# Nanobody substitutions against a dinitrogenase iron-molybdenum cofactor biosynthesis domain-containing protein

The target, a TACK group protein or one domain of it: MRIIIPVYNEYGLNAQICDHFGRTPYFEIIDLDQNGKIIKQSTVSSPGEHFCEGIDFLLNLKPDFMIAQGMGQRVIQNFQNARIAILRTSANLVKDAIQQYTRGELVELTEGCHQTKHQ

The starting nanobody binder, numbered sequentially like the target: QVQLVESGGGPVEAGGSLRLSCAASGRTFGLASIAWFRQAPGKEREFLSVLMWRLGSTSIADSVKGRFTMSRDPAKITVYLQMNGLKPEDTAVYYCAASRLYGRRGLDRPERYDDWGQGTQVTVSS

The predicted pose of the binder on its target:
Amino acid sequence: MRIIIPVYNEYGLNAQICDHFGRTPYFEIIDLDQNGKIIKQSTVSSPGEHFCEGIDFLLNLKPDFMIAQGMGQRVIQNFQNARIAILRTSANLVKDAIQQYTRGELVELTEGCHQTKHQ
Amino acid sequence: QVQLVESGGGPVEAGGSLRLSCAASGRTFGLASIAWFRQAPGKEREFLSVLMWRLGSTSIADSVKGRFTMSRDPAKITVYLQMNGLKPEDTAVYYCAASRLYGRRGLDRPERYDDWGQGTQVTVSS
């Protein structure tokens, strides 16, 4: 199972989750086995301002889920059209978000935020 | 608030088969999983199986593996429990339950699930 998370930096499991999906500099890719153990992690650079070009870059990585702090409604709709769930996290670090997932603590993000909490 | 309605229960002879249905309606957005449980008189609810809605993957409890299988119809937002080789110890009220929580831990625990059906009785005679 593959999870993709927008991040500010390349610190792997200690990477800080980016709260602005459309401008994230990197993505952390986490592969889990059937028991929820991390079997692979890698970091890829964002192609830049990919909102205008859609989410095809991410779809080609074949994620099962996204984990994010939030997204705009248009991006959420694009993932819904691709049948990829986005799981909402309040965690700041990748490792903590993965732990929330393995503990069954995350719900799907189904509506975009019209306000950012980090204005 | 997902409304869940079980059907397909009833009396059956030992060695027989039944297919249970659970139809989901209402606010089905964000539905993560649907599970089957059963409760025999005087016993706690027992986990039988779970289906991860977005993935379509299933997990079956070891106690019924090989006899019970779970499936879905996405168009009807319905899950099924096919029960073969039924035994008198399978006599119970069968419940479906829904969760909006993603992840693999606690899928076998009743506390994981927010919405429950009314249940359908299965009675296996010897």
């Amino acid at each position: 199972m593959r999870i993709i998370i927008p991040v500010y930096n390349e610190y792997g499991l200690n990477a800080q989750i980016c709260d602005h999906f459309g401008r994230t500099p990197y993505f952390e890719i986490i592969d889990l086995d059937q028991n929820g153990k991390i079997i692979k992690q890698s970091t890829v650079s964002s192609p830049g301002e990919h909102f205008c070009e859609g989410i095809d870059f991410l779809l080609n990585l074949k994620p099962d889920f996204m984990i994010a702090q939030g997204m705009g409604q248009r991006v959420i709709q694009n993932f819904q059209n691709a049948r990829i769930a986005i799981l909402r996290t309040s965690a700041n670090l990748v490792k903590d978000a993965i732990q929330q997932y393995t503990r069954g603590e995350l719900v799907e993000l189904t509506e975009g935020c019209h306000q950012t909490k980090h204005q | 608030q997902v409304q869940l309605v079980e059907s397909g229960g009833g009396p059956v002879e030992a060695g027989g088969s039944l297919r249970l249905s659970c139809a989901a309606s209402g606010r089905t957005f964000g539905l993560a999983s649907i599970a089957w449980f059963r409760q025999a008189p005087g016993k706690e609810r027992e986990f039988l199986s779970v289906l991860m809605w977005r993935l379509g993957s299933t997990s079956i409890a070891d106690s019924v593996k090989g006899r019970f299988t779970m499936s879905r119809d996405p168009a009807k937002i319905t899950v099924y429990l096919q029960m073969n080789g039924l035994k008198p110890e399978d006599t119970a009220v069968y419940y479906c339950a829904a969760s909006r929580l993603y992840g693999r831990r606690g899928l076998d625990r009743p506390e994981r699930y927010d919405d429950w059906g009314q249940g359908t009785q299965v009675t296996v005679s010897s």

All structures and outcomes are computational predictions rather than measurements.

## L101F

Binder Leu101, in CDR3, packs against target Glu105. With L101F, the complex is predicted to form more readily. Phe101 keeps that contact and reaches target Val107, probably because its ring covers more of this loop. The mutant becomes the template.

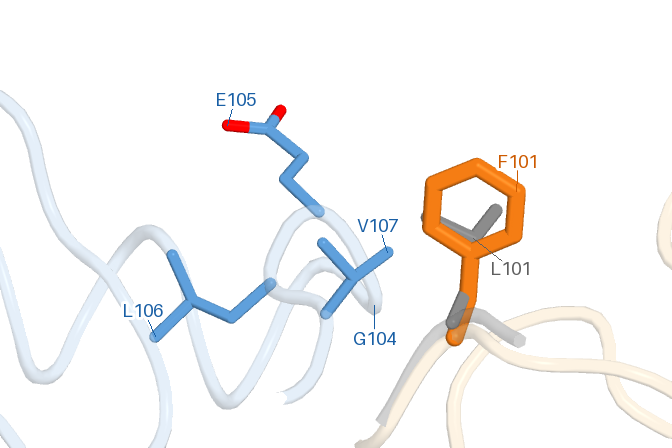
L101F beside target Glu105 and Val107, with the old side chain gray, the new one orange and target residues blue. Dashes in these pictures mark polar contacts in a single prediction; a bond that most other predictions lack is treated as absent in the text.

## R104S

Binder Arg104, also in CDR3, rests on target Gln34 and hydrogen-bonds to its backbone. The predicted binding outcome for R104S, relative to the template, is a gain. Ser104 makes a backbone hydrogen bond with target Tyr101, and binder Arg105 and Arg112 gain bonds to target Thr102 and Arg103, respectively. Binder Met52 meets target Phe65, although binder Tyr102 loses its packing on target Tyr101 and its bond to Glu108. A smaller residue may let CDR3 settle against the target helix. R104S is carried forward.

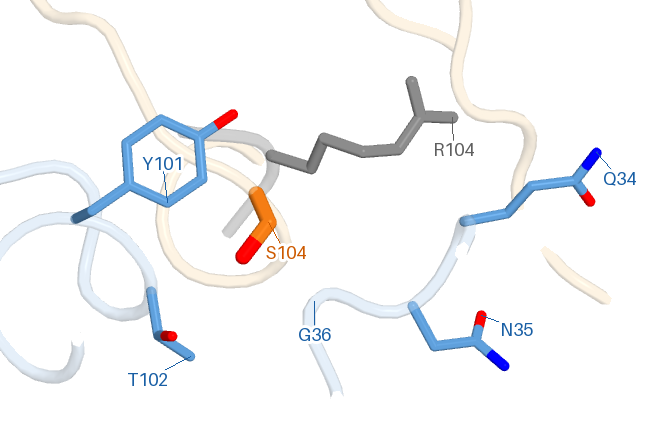
R104S near target Gln34 and Tyr101.

## G106Y

Binder Gly106 shares a backbone hydrogen bond with target Thr102. Predicted affinity for G106Y drops sharply. No reliable pose emerges, possibly because this part of CDR3 needs glycine's compactness or flexibility. The template is unchanged.

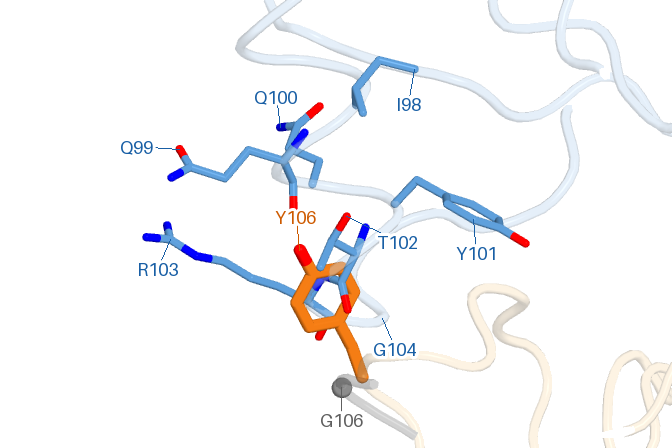
G106Y overlaid on the template's pose, near target Thr102 and Arg103.

## G103L

Binder Gly103 only grazes target Tyr101 and Gly104. If L replaces glycine here, binding is likely to be much poorer. The mutant cannot be placed with confidence, suggesting that the sparse contacts do not signal spare room. Gly103 stays.

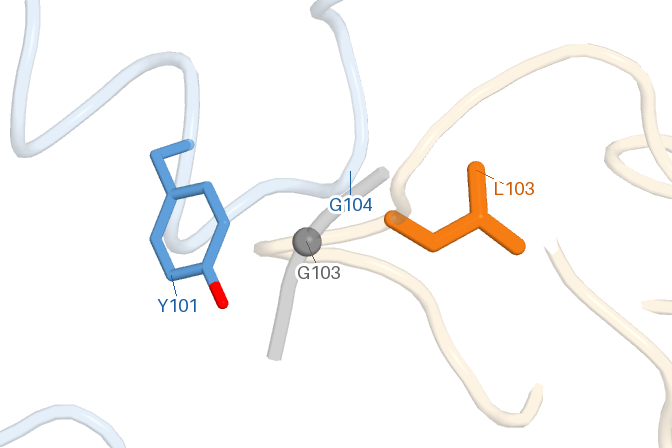
G103L overlaid on the template's pose, beside target Tyr101 and Gly104.

## R105G

Binder Arg105 packs against target Asn35, hydrogen-bonds to its backbone and shares a backbone bond with target Thr102. With R105G, the complex is predicted to form far more readily. Gly105 bonds through its backbone to target Thr102 and Gly104, binder Ser104 packs on target Tyr101, and binder Tyr102 regains its bond to target Glu108. Removing the side chain probably lets the backbone fit around the helix end. This mutant is the new template.

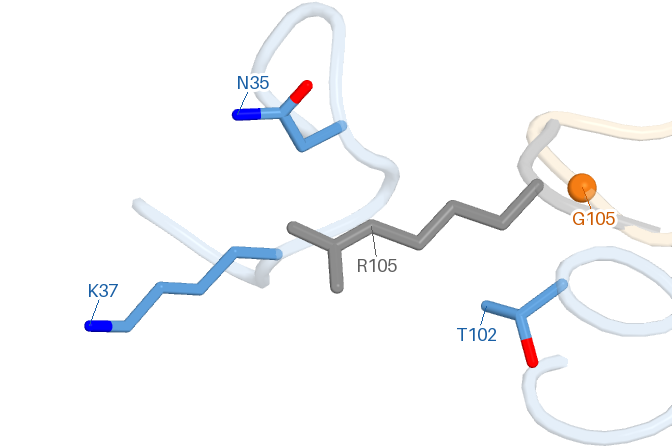
R105G near target Asn35 and Thr102.

## G103S

Binder Gly103 lies in light contact with target Tyr101 and Gly104. The predicted outcome for G103S is a large loss of binding. Even this small side chain leaves no dependable pose, so the loop may require a backbone conformation that favors glycine. The substitution is dropped.

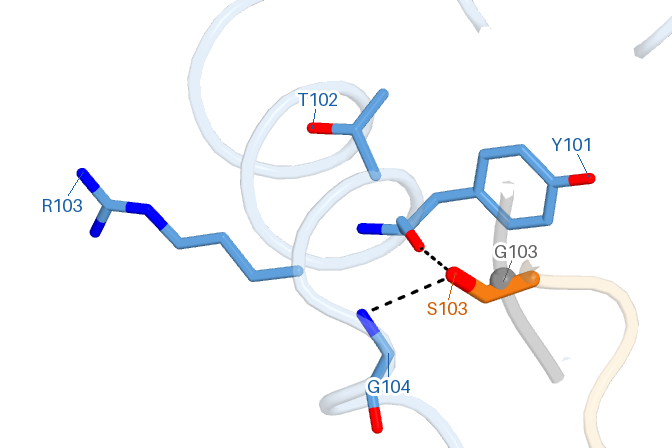
G103S near target Tyr101 and Gly104.

## G103W

G103W puts an indole on the same binder glycine, beside target Tyr101 and Gly104. Predicted affinity falls steeply. The pose is again uncertain, consistent with a position intolerant of side chains. The template stands.

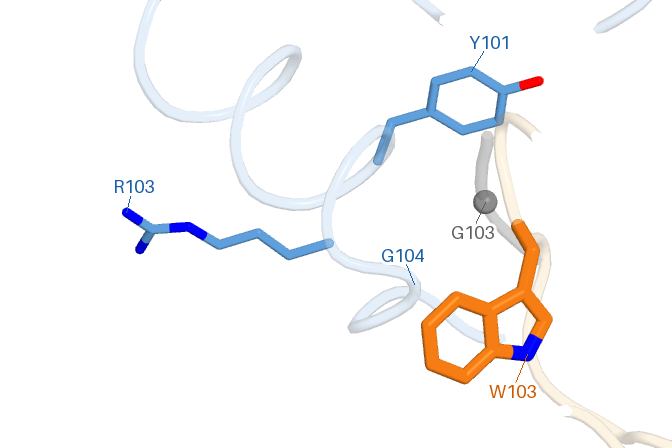
G103W near target Tyr101, Arg103 and Gly104.

## R112S

Binder Arg112, later in CDR3, hydrogen-bonds to the backbone of target Arg103 and Gly104. If R112S is made, binding is likely to be poorer. Ser112 has no persistent target contact, although binder Leu107 now touches target Gly104. Serine is presumably too short to replace a guanidinium group reaching the carbonyls at the helix end. Arg112 is kept.

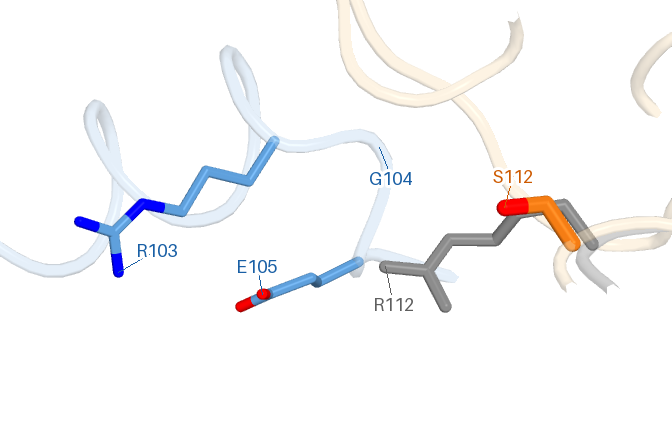
R112S near target Arg103 and Gly104.

## F101L

Binder Phe101 now lies across target Gly104, Glu105 and Val107. With the reversion F101L, the complex is predicted to form far less readily. Leucine touches only Glu105, supporting the inference that the ring's wider coverage matters. Phe101 is retained.

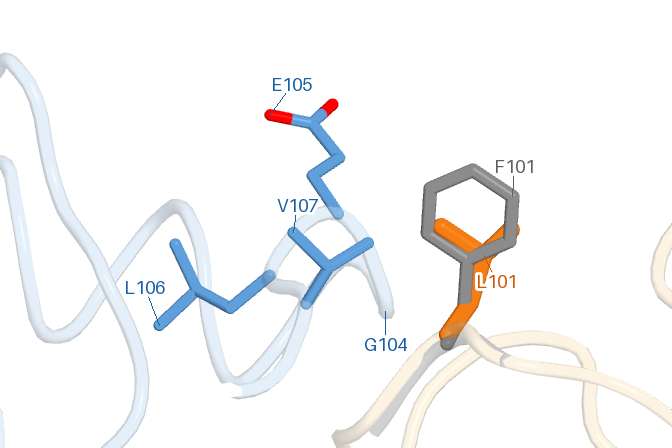
F101L beside target Gly104, Glu105 and Val107.

## S104Y

Binder Ser104 packs on target Tyr101 and shares a backbone hydrogen bond with it. For S104Y, the computed binding outcome is a large loss. Tyr104 merely brushes target Gly36, Tyr101 and Thr102, while binder Gly105 and Arg112 lose their bonds to target Gly104. Like arginine, tyrosine may be too bulky to let the loop seat closely. Ser104 stays.

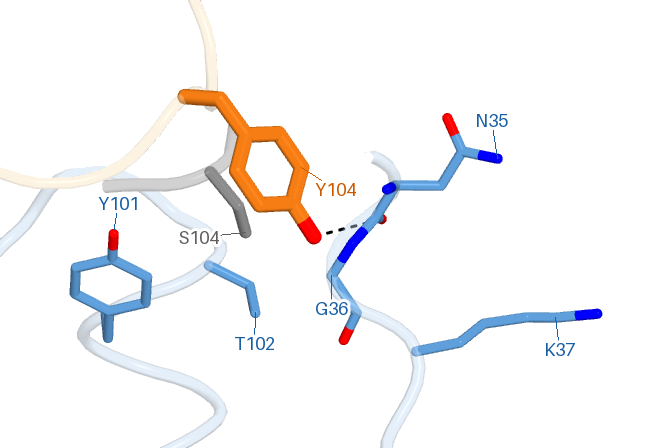
S104Y near target Gly36, Tyr101 and Thr102.

## G106P

In the current template, binder Gly106 lightly touches target Thr102 and Arg103. Predicted affinity for G106P goes down markedly. Pro106 makes no lasting contact, and binder Met52, Leu55 and Phe101 lose packing on target Phe65, Asp64 and Gly104, respectively. Proline's constrained backbone may reshape the loop and shift the whole binder. The template is unchanged.

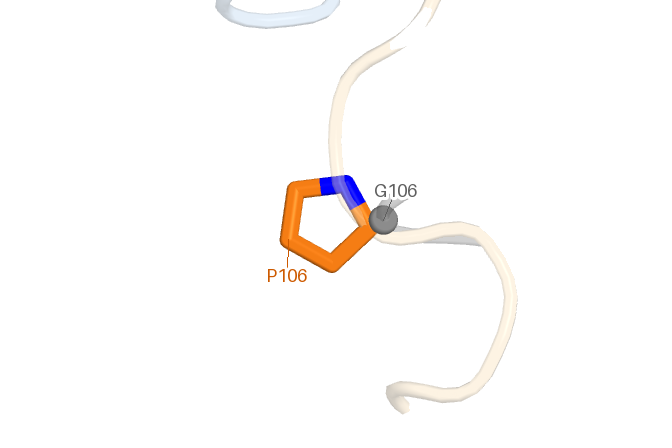
G106P with the template overlaid on the mutant's pose and no target residue close enough to draw.

## G103Q

G103Q adds a flexible, polar side chain where binder Gly103 skims target Tyr101 and Gly104. Binding is likely to be much weaker. No trustworthy pose results, as with leucine, serine and tryptophan, which points to a need for glycine itself. The mutant is set aside.

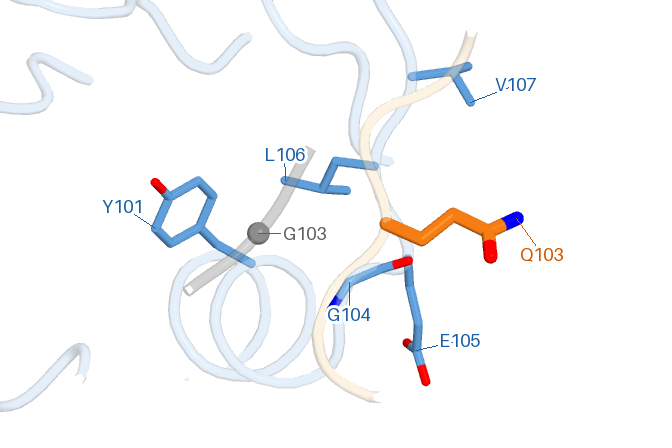
G103Q overlaid on the template's pose, near target Tyr101, Gly104 and Glu105.

## G105D

Binder Gly105 makes backbone hydrogen bonds with target Thr102 and Gly104. With G105D, the complex is expected to form much less readily. Asp105 keeps the Thr102 bond and packs on target Thr102 and Arg103, but the Gly104 bond disappears and binder Ser104 loses its hold on target Tyr101. The added packing apparently cannot offset the disturbed backbone pairing. Gly105 is kept.

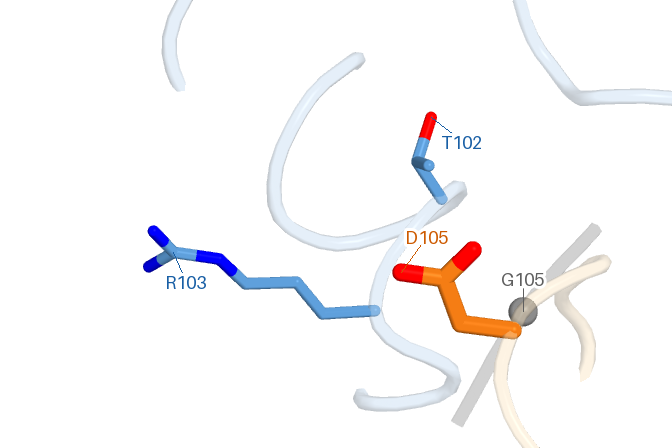
G105D beside target Thr102 and Arg103.

## F101W

Binder Phe101 covers target Gly104, Glu105 and Val107. The predicted binding outcome for F101W is a large loss. Trp101 retains Glu105 and Val107 but misses Gly104, while binder Tyr102 gains contact with target Val107. The indole may fit less well, but these modest changes do not explain the size of the loss. The template stands.

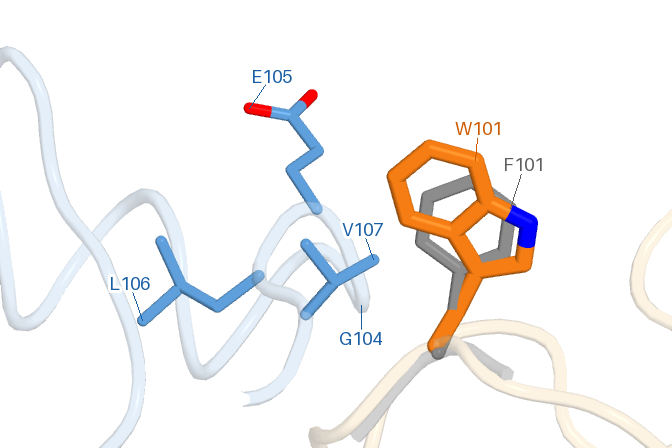
F101W beside target Gly104, Glu105 and Val107.

## G105T

G105T places a branched side chain on the binder glycine that bonds to target Thr102 and Gly104. Binding is likely to be far poorer. Thr105 packs against target Asn35, but those backbone bonds vanish, as does binder Ser104's grip on target Tyr101. Together with arginine and aspartate, this suggests that side chains here hinder close backbone pairing. G105T is not carried forward.

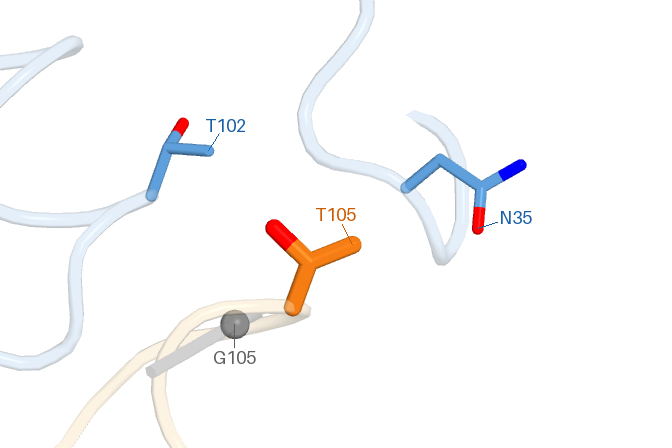
G105T near target Asn35 and Thr102.

## The final design and what the target favors

The best design combines L101F, R104S and R105G. Its interface is confidently modelled, and it is predicted to bind far better than the starting nanobody.

Final sequence: QVQLVESGGGPVEAGGSLRLSCAASGRTFGLASIAWFRQAPGKEREFLSVLMWRLGSTSIADSVKGRFTMSRDPAKITVYLQMNGLKPEDTAVYYCAASRFYGSGGLDRPERYDDWGQGTQVTVSS

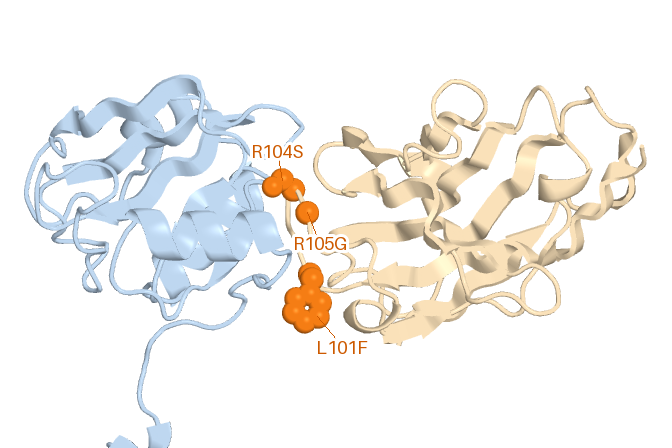
The final complex, with the target pale blue, the binder pale orange and side chains that differ from the start as orange spheres.

The predictions favor a CDR3 that fits closely against the target's helix end, Tyr101 to Arg103, and the following loop. Binder position 101 does best with phenylalanine, spanning target Gly104, Glu105 and Val107. Position 104 favors a small residue such as serine, and position 105 glycine, both pairing with the target backbone. Position 112 favors arginine's long hydrogen-bond donor.

Other contacts come from binder residues that were not varied, so their preferences are untested. Tyr102 packs on target Phe65 and Leu87 and hydrogen-bonds to Leu106 and Glu108. Binder Arg100 touches target Val107. In CDR2, Met52 and Leu55 cover target Phe65, while binder Arg54 forms a salt bridge with target Glu108.

The predictions argue against replacing the binder's glycines at 103, 105 and 106, adding bulk at 104, shortening Arg112, or exchanging Phe101 for leucine or tryptophan. Light contact at a glycine should not be read as space to fill.